The target is a nucleotidyltransferase domain-containing protein from a candidate-phylum bacterium, and the binder is a minibinder of 64 residues.

Target sequence: MTDCTSRHLRYFERIADRFSSRLKEIMKEDLISVVLYGSTARGEITENSDIDLLVISKGLPSEYHDRVEALFPVIRELYQGDDFQSLKAEGIFPKIEYLILDVSEAQGTNNLDFDLLTDAKILYDTGFFAEKMAILGKKLKRLGAKKVILDKKNWYWDLKPDLKPGEVIEI

Starting binder sequence: MIYEVTLQEKELGDYINVLVQVRKKDGLPAVLLAFVEKEDVFFENGRFFLDASEDIQRQIEEKL

The structures and the outcomes described here were all computed, by predicting each complex and judging its interface, and none was measured.

The first trial, made on the starting design, combined two mutations: E to K at position 9, in a loop, and Q to F at position 21, in the third strand. For the binder carrying them, the predicted association with the target was on par with the best design so far, which stayed unchanged. Both E9 and K9 lay against the target's Y156. Q21 had rested on the target's N111, whereas F21 only grazed T109. Binder T6 also lost its hydrogen bond to N111, and P29 its backbone pairing with T109. The contacts alone would have suggested a loss, so they do not fully explain the even result.

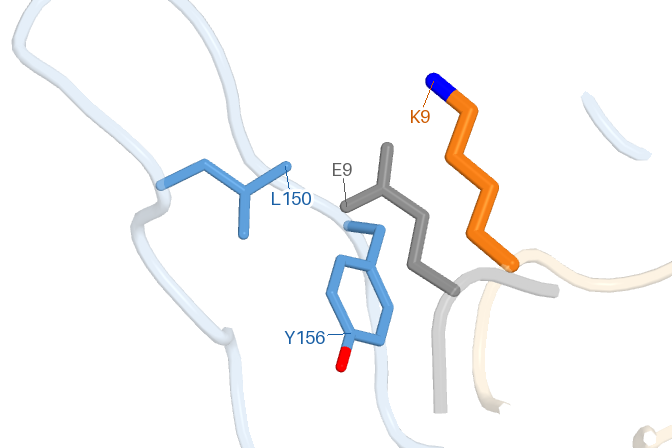
Close-up of E to K at position 9, with the old side chain in gray, the new one in orange and target residues L150 and Y156 in blue. Dashes in these pictures mark polar contacts in a single prediction; some don't hold up in repeat predictions, and the text doesn't count them.

The second trial changed K to R at position 10, A to P at position 30 and L to K at position 33, all in strands. Edited this way, the binder was predicted to bind the target far less strongly, and the best design so far was kept. The prediction settled on no reliable placement for the edited binder, so its new contacts cannot be read. L33 had sat among the target's L159, L163, I169 and I171; a charged lysine probably suits such greasy surroundings poorly, though the trial does not separate its effect from the other two.

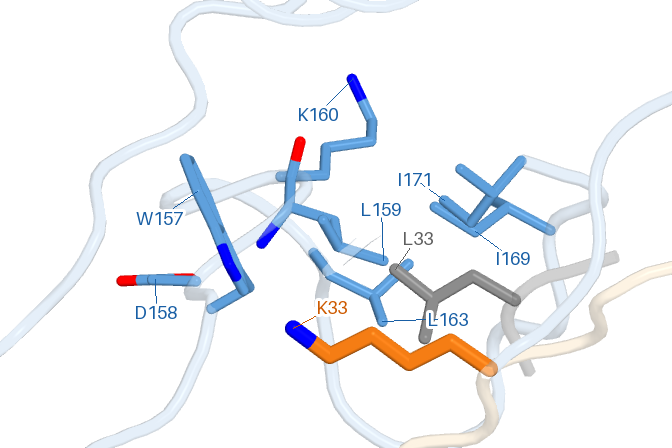
Close-up of L to K at position 33, with target residues W157, D158, L159, K160, L163, I169 and I171.

The third trial paired E to P at position 9 with R to K at position 58, in the helix. The edited binder was predicted to bind the target much more tightly, and it became the best design so far. P9 kept the contact with the target's Y156 and added one with L150. Neighbouring Q8 now lay on Y156 and hydrogen-bonded to the backbone of W157. Proline's nonpolar ring probably suits L150 and Y156 better than a charged glutamate. Position 58 had no lasting contact before or after.

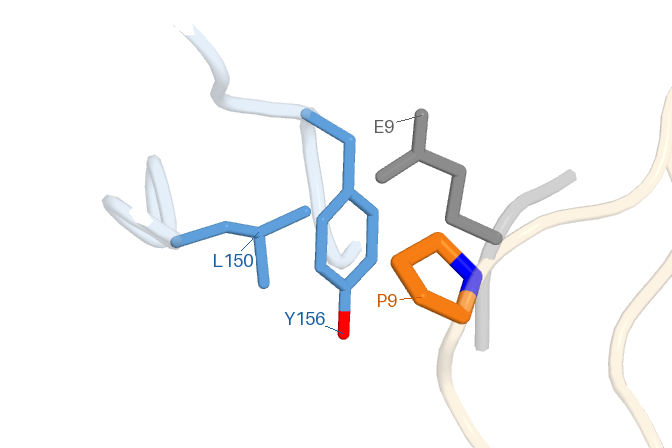
Close-up of E to P at position 9, with target residues L150 and Y156.

The fourth trial changed L to W at position 33, in the fourth strand, and K to L at position 63, near the end of the helix. Checked in silico, the pair looked like a severe downgrade, and the best design so far stood. W33 held every contact L33 had made and added the target's D158. L63 still rested on V168 and I169 but lost the hydrogen bond to V168's backbone, as a side chain without polar atoms must. Q8 also lost its bond to W157's backbone. These losses seem too small to account for so large a drop.

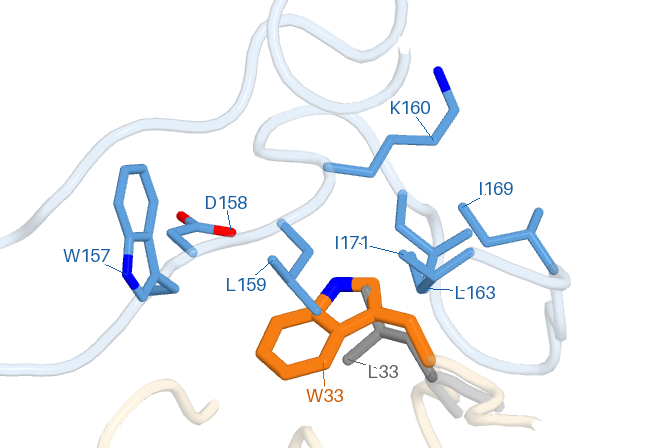
Close-up of L to W at position 33, with target residues W157, D158, L159, K160, L163, I169 and I171.

The fifth trial joined N to F at position 17, in the third strand, with Q to M at position 59, in the helix. The binder bearing both was predicted to engage the target far less tightly than the best design so far, which was retained. F17 gained a firmer contact with the target's L163. M59 still touched V168 but gave up Q59's hydrogen bonds to the backbones of G166 and V168, which methionine is poorly equipped to replace. That loss may have outweighed the gain at position 17.

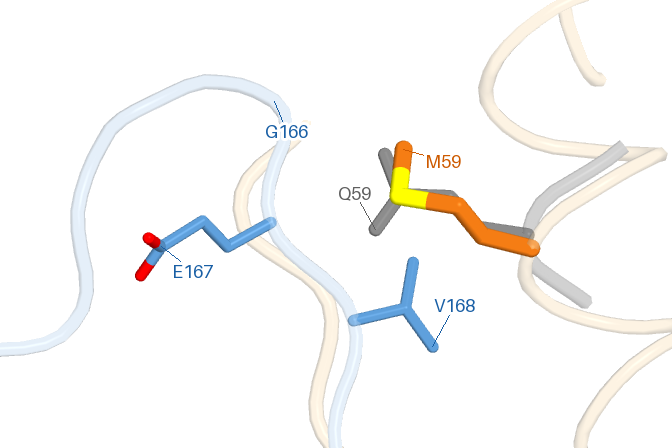
Close-up of Q to M at position 59, with target residues G166, E167 and V168.

The sixth trial changed L to F at position 19 and L to S at position 33. For this binder, the predicted association was strongly disfavored relative to the best design so far, which remained in place. F19 reached the target's F114 and L159, which L19 had not firmly done. S33 kept its backbone pairing with I169 but no longer touched L159, K160, L163 or I171. Serine is probably too small and too polar to fill the space leucine had occupied.

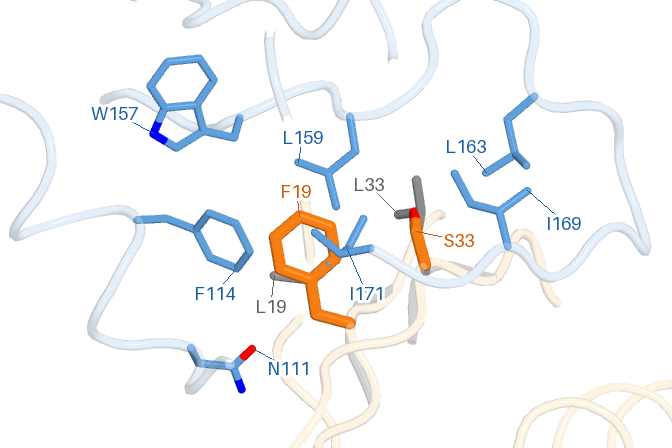
Close-up of L to F at position 19 and L to S at position 33, with target residues N111, F114, W157, L159, L163, I169 and I171.

The seventh trial combined P to Q at position 9, V to H at position 31 and F to Y at position 35. With these mutations the binder was predicted to bind the target far less strongly, and the best design so far was kept. Q9 lost the contact with the target's L150. H31 hydrogen-bonded to T109 and touched I171, but left N110, N111 and F114. Y35 preserved all of F35's contacts. The more polar histidine may have suited F114 less well than valine, but the three effects cannot be separated.

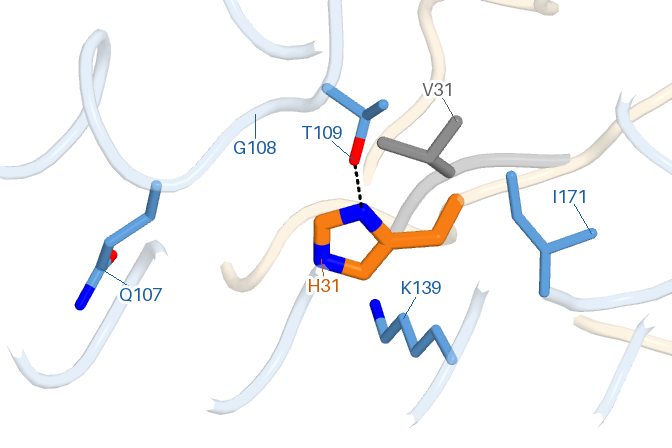
Close-up of V to H at position 31, with the old binder laid onto the new pose and target residues Q107, G108, T109, K139 and I171.

The eighth trial made three mutations: P to L at position 29, A to R at position 30 and I to T at position 56. The result was a binder predicted to hold the target more loosely, so the best design so far did not change. L29 kept its backbone pairing with the target's T109 but lost contact with G108 and N110. R30 formed a salt bridge with E170, while A30's own backbone pairing with T109 disappeared. T56 barely reached V168, plausibly because threonine is smaller and more polar than isoleucine.

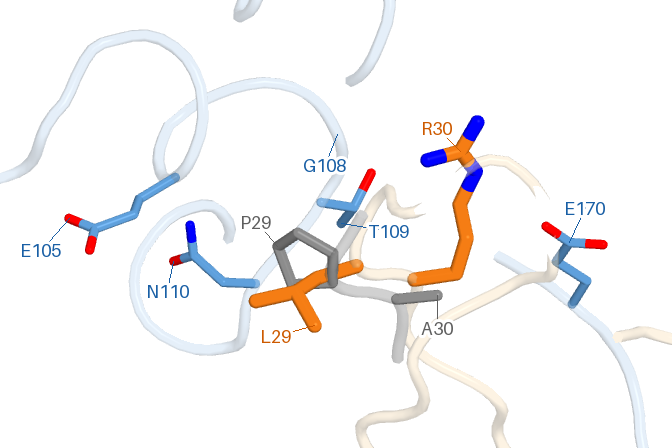
Close-up of P to L at position 29 and A to R at position 30, with target residues E105, G108, T109, N110 and E170.

The ninth trial changed L to E at position 32, in the fourth strand, and Q to N at position 59. Examined computationally, this looked like a large downgrade, and the best design so far was retained. E32 lay against the same target residues as L32, V168 and E170, but its negative charge was probably unwelcome beside E170. N59 kept the hydrogen bond to G166's backbone and lost the one to V168's.

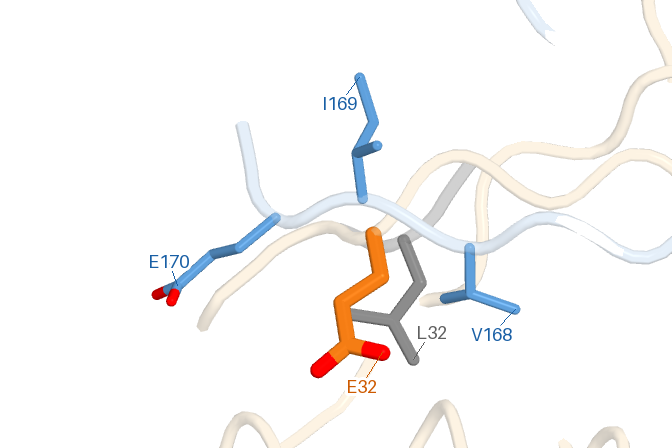
Close-up of L to E at position 32, with target residues V168, I169 and E170.

The tenth trial brought together F to L at position 35, I to P at position 60 and K to Q at position 63. This binder was predicted to engage the target about as tightly as the best design so far, which was left unchanged. L35 still covered the target's L163, K164 and P165, losing only a backbone pairing with E167. Q63 exchanged a hydrogen bond to V168's backbone for one to E170's. Leucine, also nonpolar, could apparently stand in for phenylalanine here.

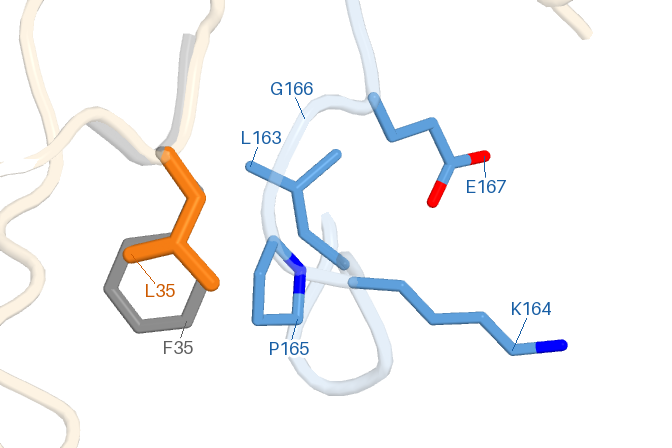
Close-up of F to L at position 35, with target residues L163, K164, P165, G166 and E167.

The eleventh trial paired T to S at position 6 with A to Y at position 30. For this binder, the association was predicted to be strongly disfavored, and the best design so far stood. A30's backbone pairing with the target's T109 was lost, and Y30 merely brushed E170. Nearby, Q21 lost its hydrogen bonds to the backbones of T109 and N111. The bulk of tyrosine, in place of a small alanine, may have disturbed this edge of the interface.

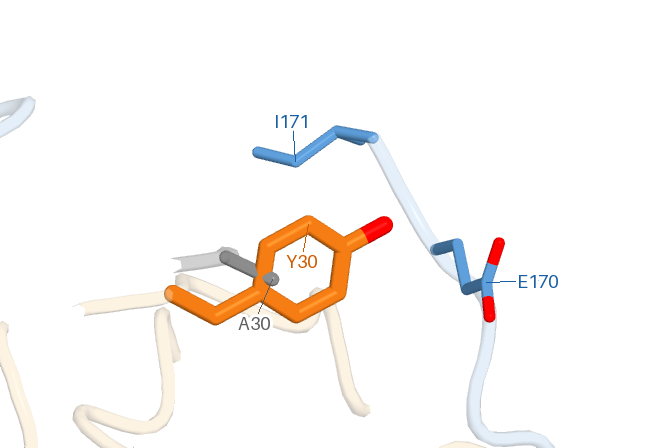
Close-up of A to Y at position 30, with the old binder laid onto the new pose and target residues E170 and I171.

The twelfth trial changed P to E at position 9 and N to D at position 17. Carrying both, the binder was predicted to bind the target far less strongly, and the best design so far was kept. E9 lost the target's L150, and Q8 came away from Y156. D17 placed a negative charge close to the target's D158, where repulsion was likely. New contacts from K10 to K160's backbone and from L19 to F114 did not rescue the design.

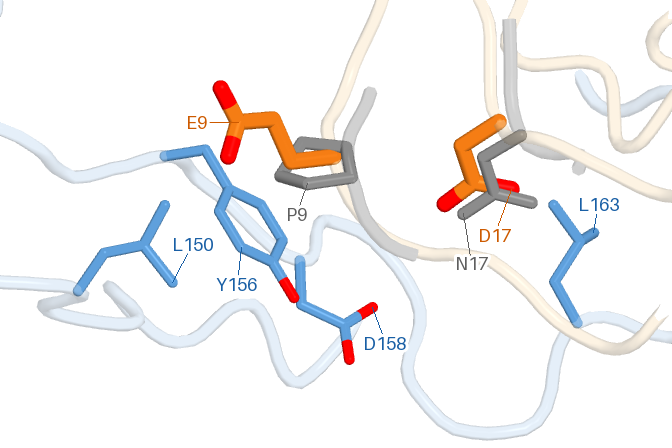
Close-up of P to E at position 9 and N to D at position 17, with target residues L150, Y156, D158 and L163.

The thirteenth trial repeated P to E at position 9, now with N to Q at position 17 and R to K at position 47. The predicted complex was looser than that of the best design so far, which remained. L150 and the Q8 contact with Y156 were lost again. Uncharged Q17 only skimmed the target's K160 and L163, and position 47 touched nothing steadily. The drop was smaller than with D17, which fits a cost for negative charge near D158.

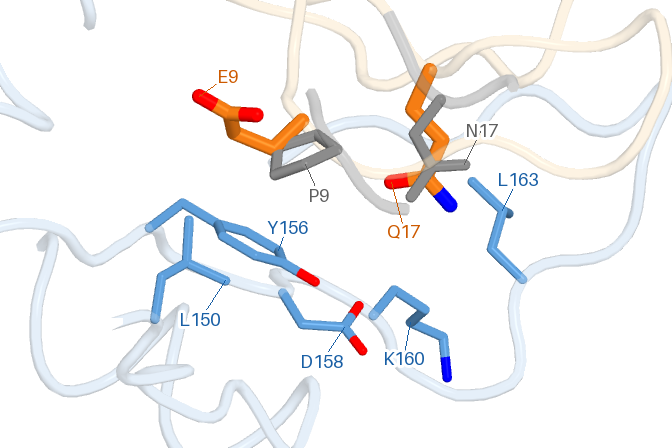
Close-up of P to E at position 9 and N to Q at position 17, with target residues L150, Y156, D158, K160 and L163.

The fourteenth trial joined P to Q at position 9 with K to H at position 10, in the second strand. In silico, the combination looked like a downgrade, and the best design so far was retained. H10 hydrogen-bonded to the target's D158, but K10's salt bridge with D158 and its hydrogen bond to P161's backbone were gone. Histidine, often uncharged, is probably a weaker partner for an aspartate. Q9 again lost L150, so the blame may be shared.

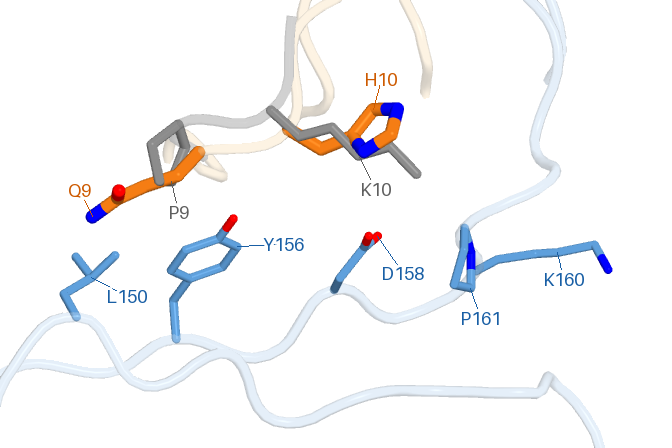
Close-up of K to H at position 10 and P to Q at position 9, with target residues L150, Y156, D158, K160 and P161.

The fifteenth trial changed K to E at position 10 and Q to Y at position 21. The binder bearing these was predicted to engage the target far less tightly than the best design so far, which stayed as it was. E10 hydrogen-bonded to the target's Y156 but set a negative charge near D158, where a salt bridge had been; repulsion probably contributed. Y21 rested on N111 without Q21's hydrogen bonds to the backbones of T109 and N111.

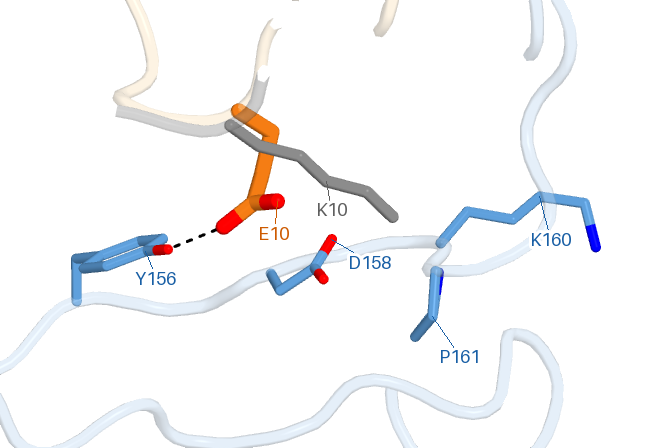
Close-up of K to E at position 10, with target residues Y156, D158, K160 and P161.

The sixteenth trial combined V to I at position 20, L to K at position 28 and Q to E at position 57. For this binder, the association was predicted to be plainly favored over the best design so far, and it took that place. Yet K28 brushed the target's S104, Q107 and G108 just as lightly as L28 had, and positions 20 and 57 had no steady contact before or after. The contacts therefore do not explain the gain.

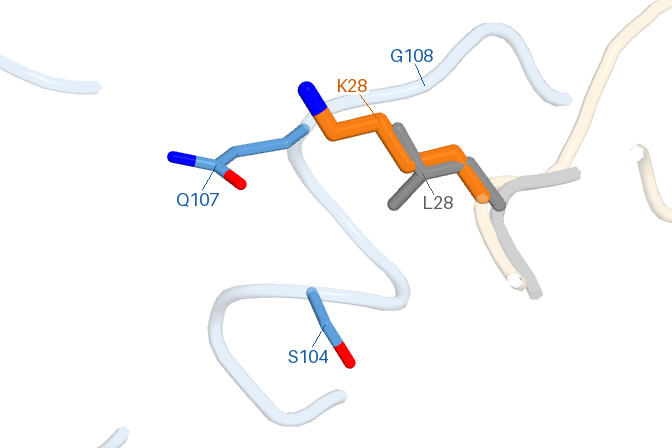
Close-up of L to K at position 28, with target residues S104, Q107 and G108.

This last binder was the best overall, and was predicted to bind far better than the starting design. It differs from it by P9, I20, K28, E57 and K58.

Final binder sequence: MIYEVTLQPKELGDYINVLIQVRKKDGKPAVLLAFVEKEDVFFENGRFFLDASEDIEKQIEEKL

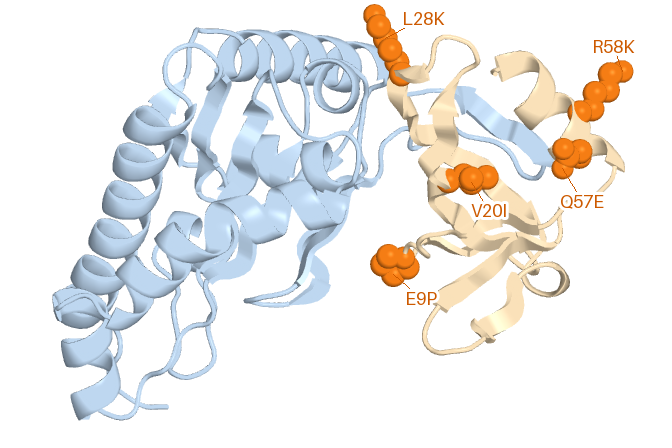
The whole final complex, with the target in pale blue, the binder in pale orange and the side chains that differ from the start as orange spheres.

Taken together, the predictions favor a binder whose fourth strand pairs with the target's backbone and turns nonpolar side chains toward it. Position 33 carries much of this: L outlasted K, W and S among L163, I169 and I171, although each replacement came with other mutations. Position 35 needs a nonpolar side chain, with F or L apparently acceptable, and position 30 seems best kept small. Position 32 favors L over a negative charge beside E170. At position 9, P suits L150 and Y156, and returning to E or Q accompanied a loss each time. Position 10 favors K, facing D158, and negative charge there or at position 17 is best avoided. Position 59 favors Q, whose hydrogen bonds to the backbones of G166 and V168 were not fully matched by M or N. Because mutations were nearly always combined, these remain preferences rather than isolated effects, and the gain from I20, K28 and E57 remains unexplained.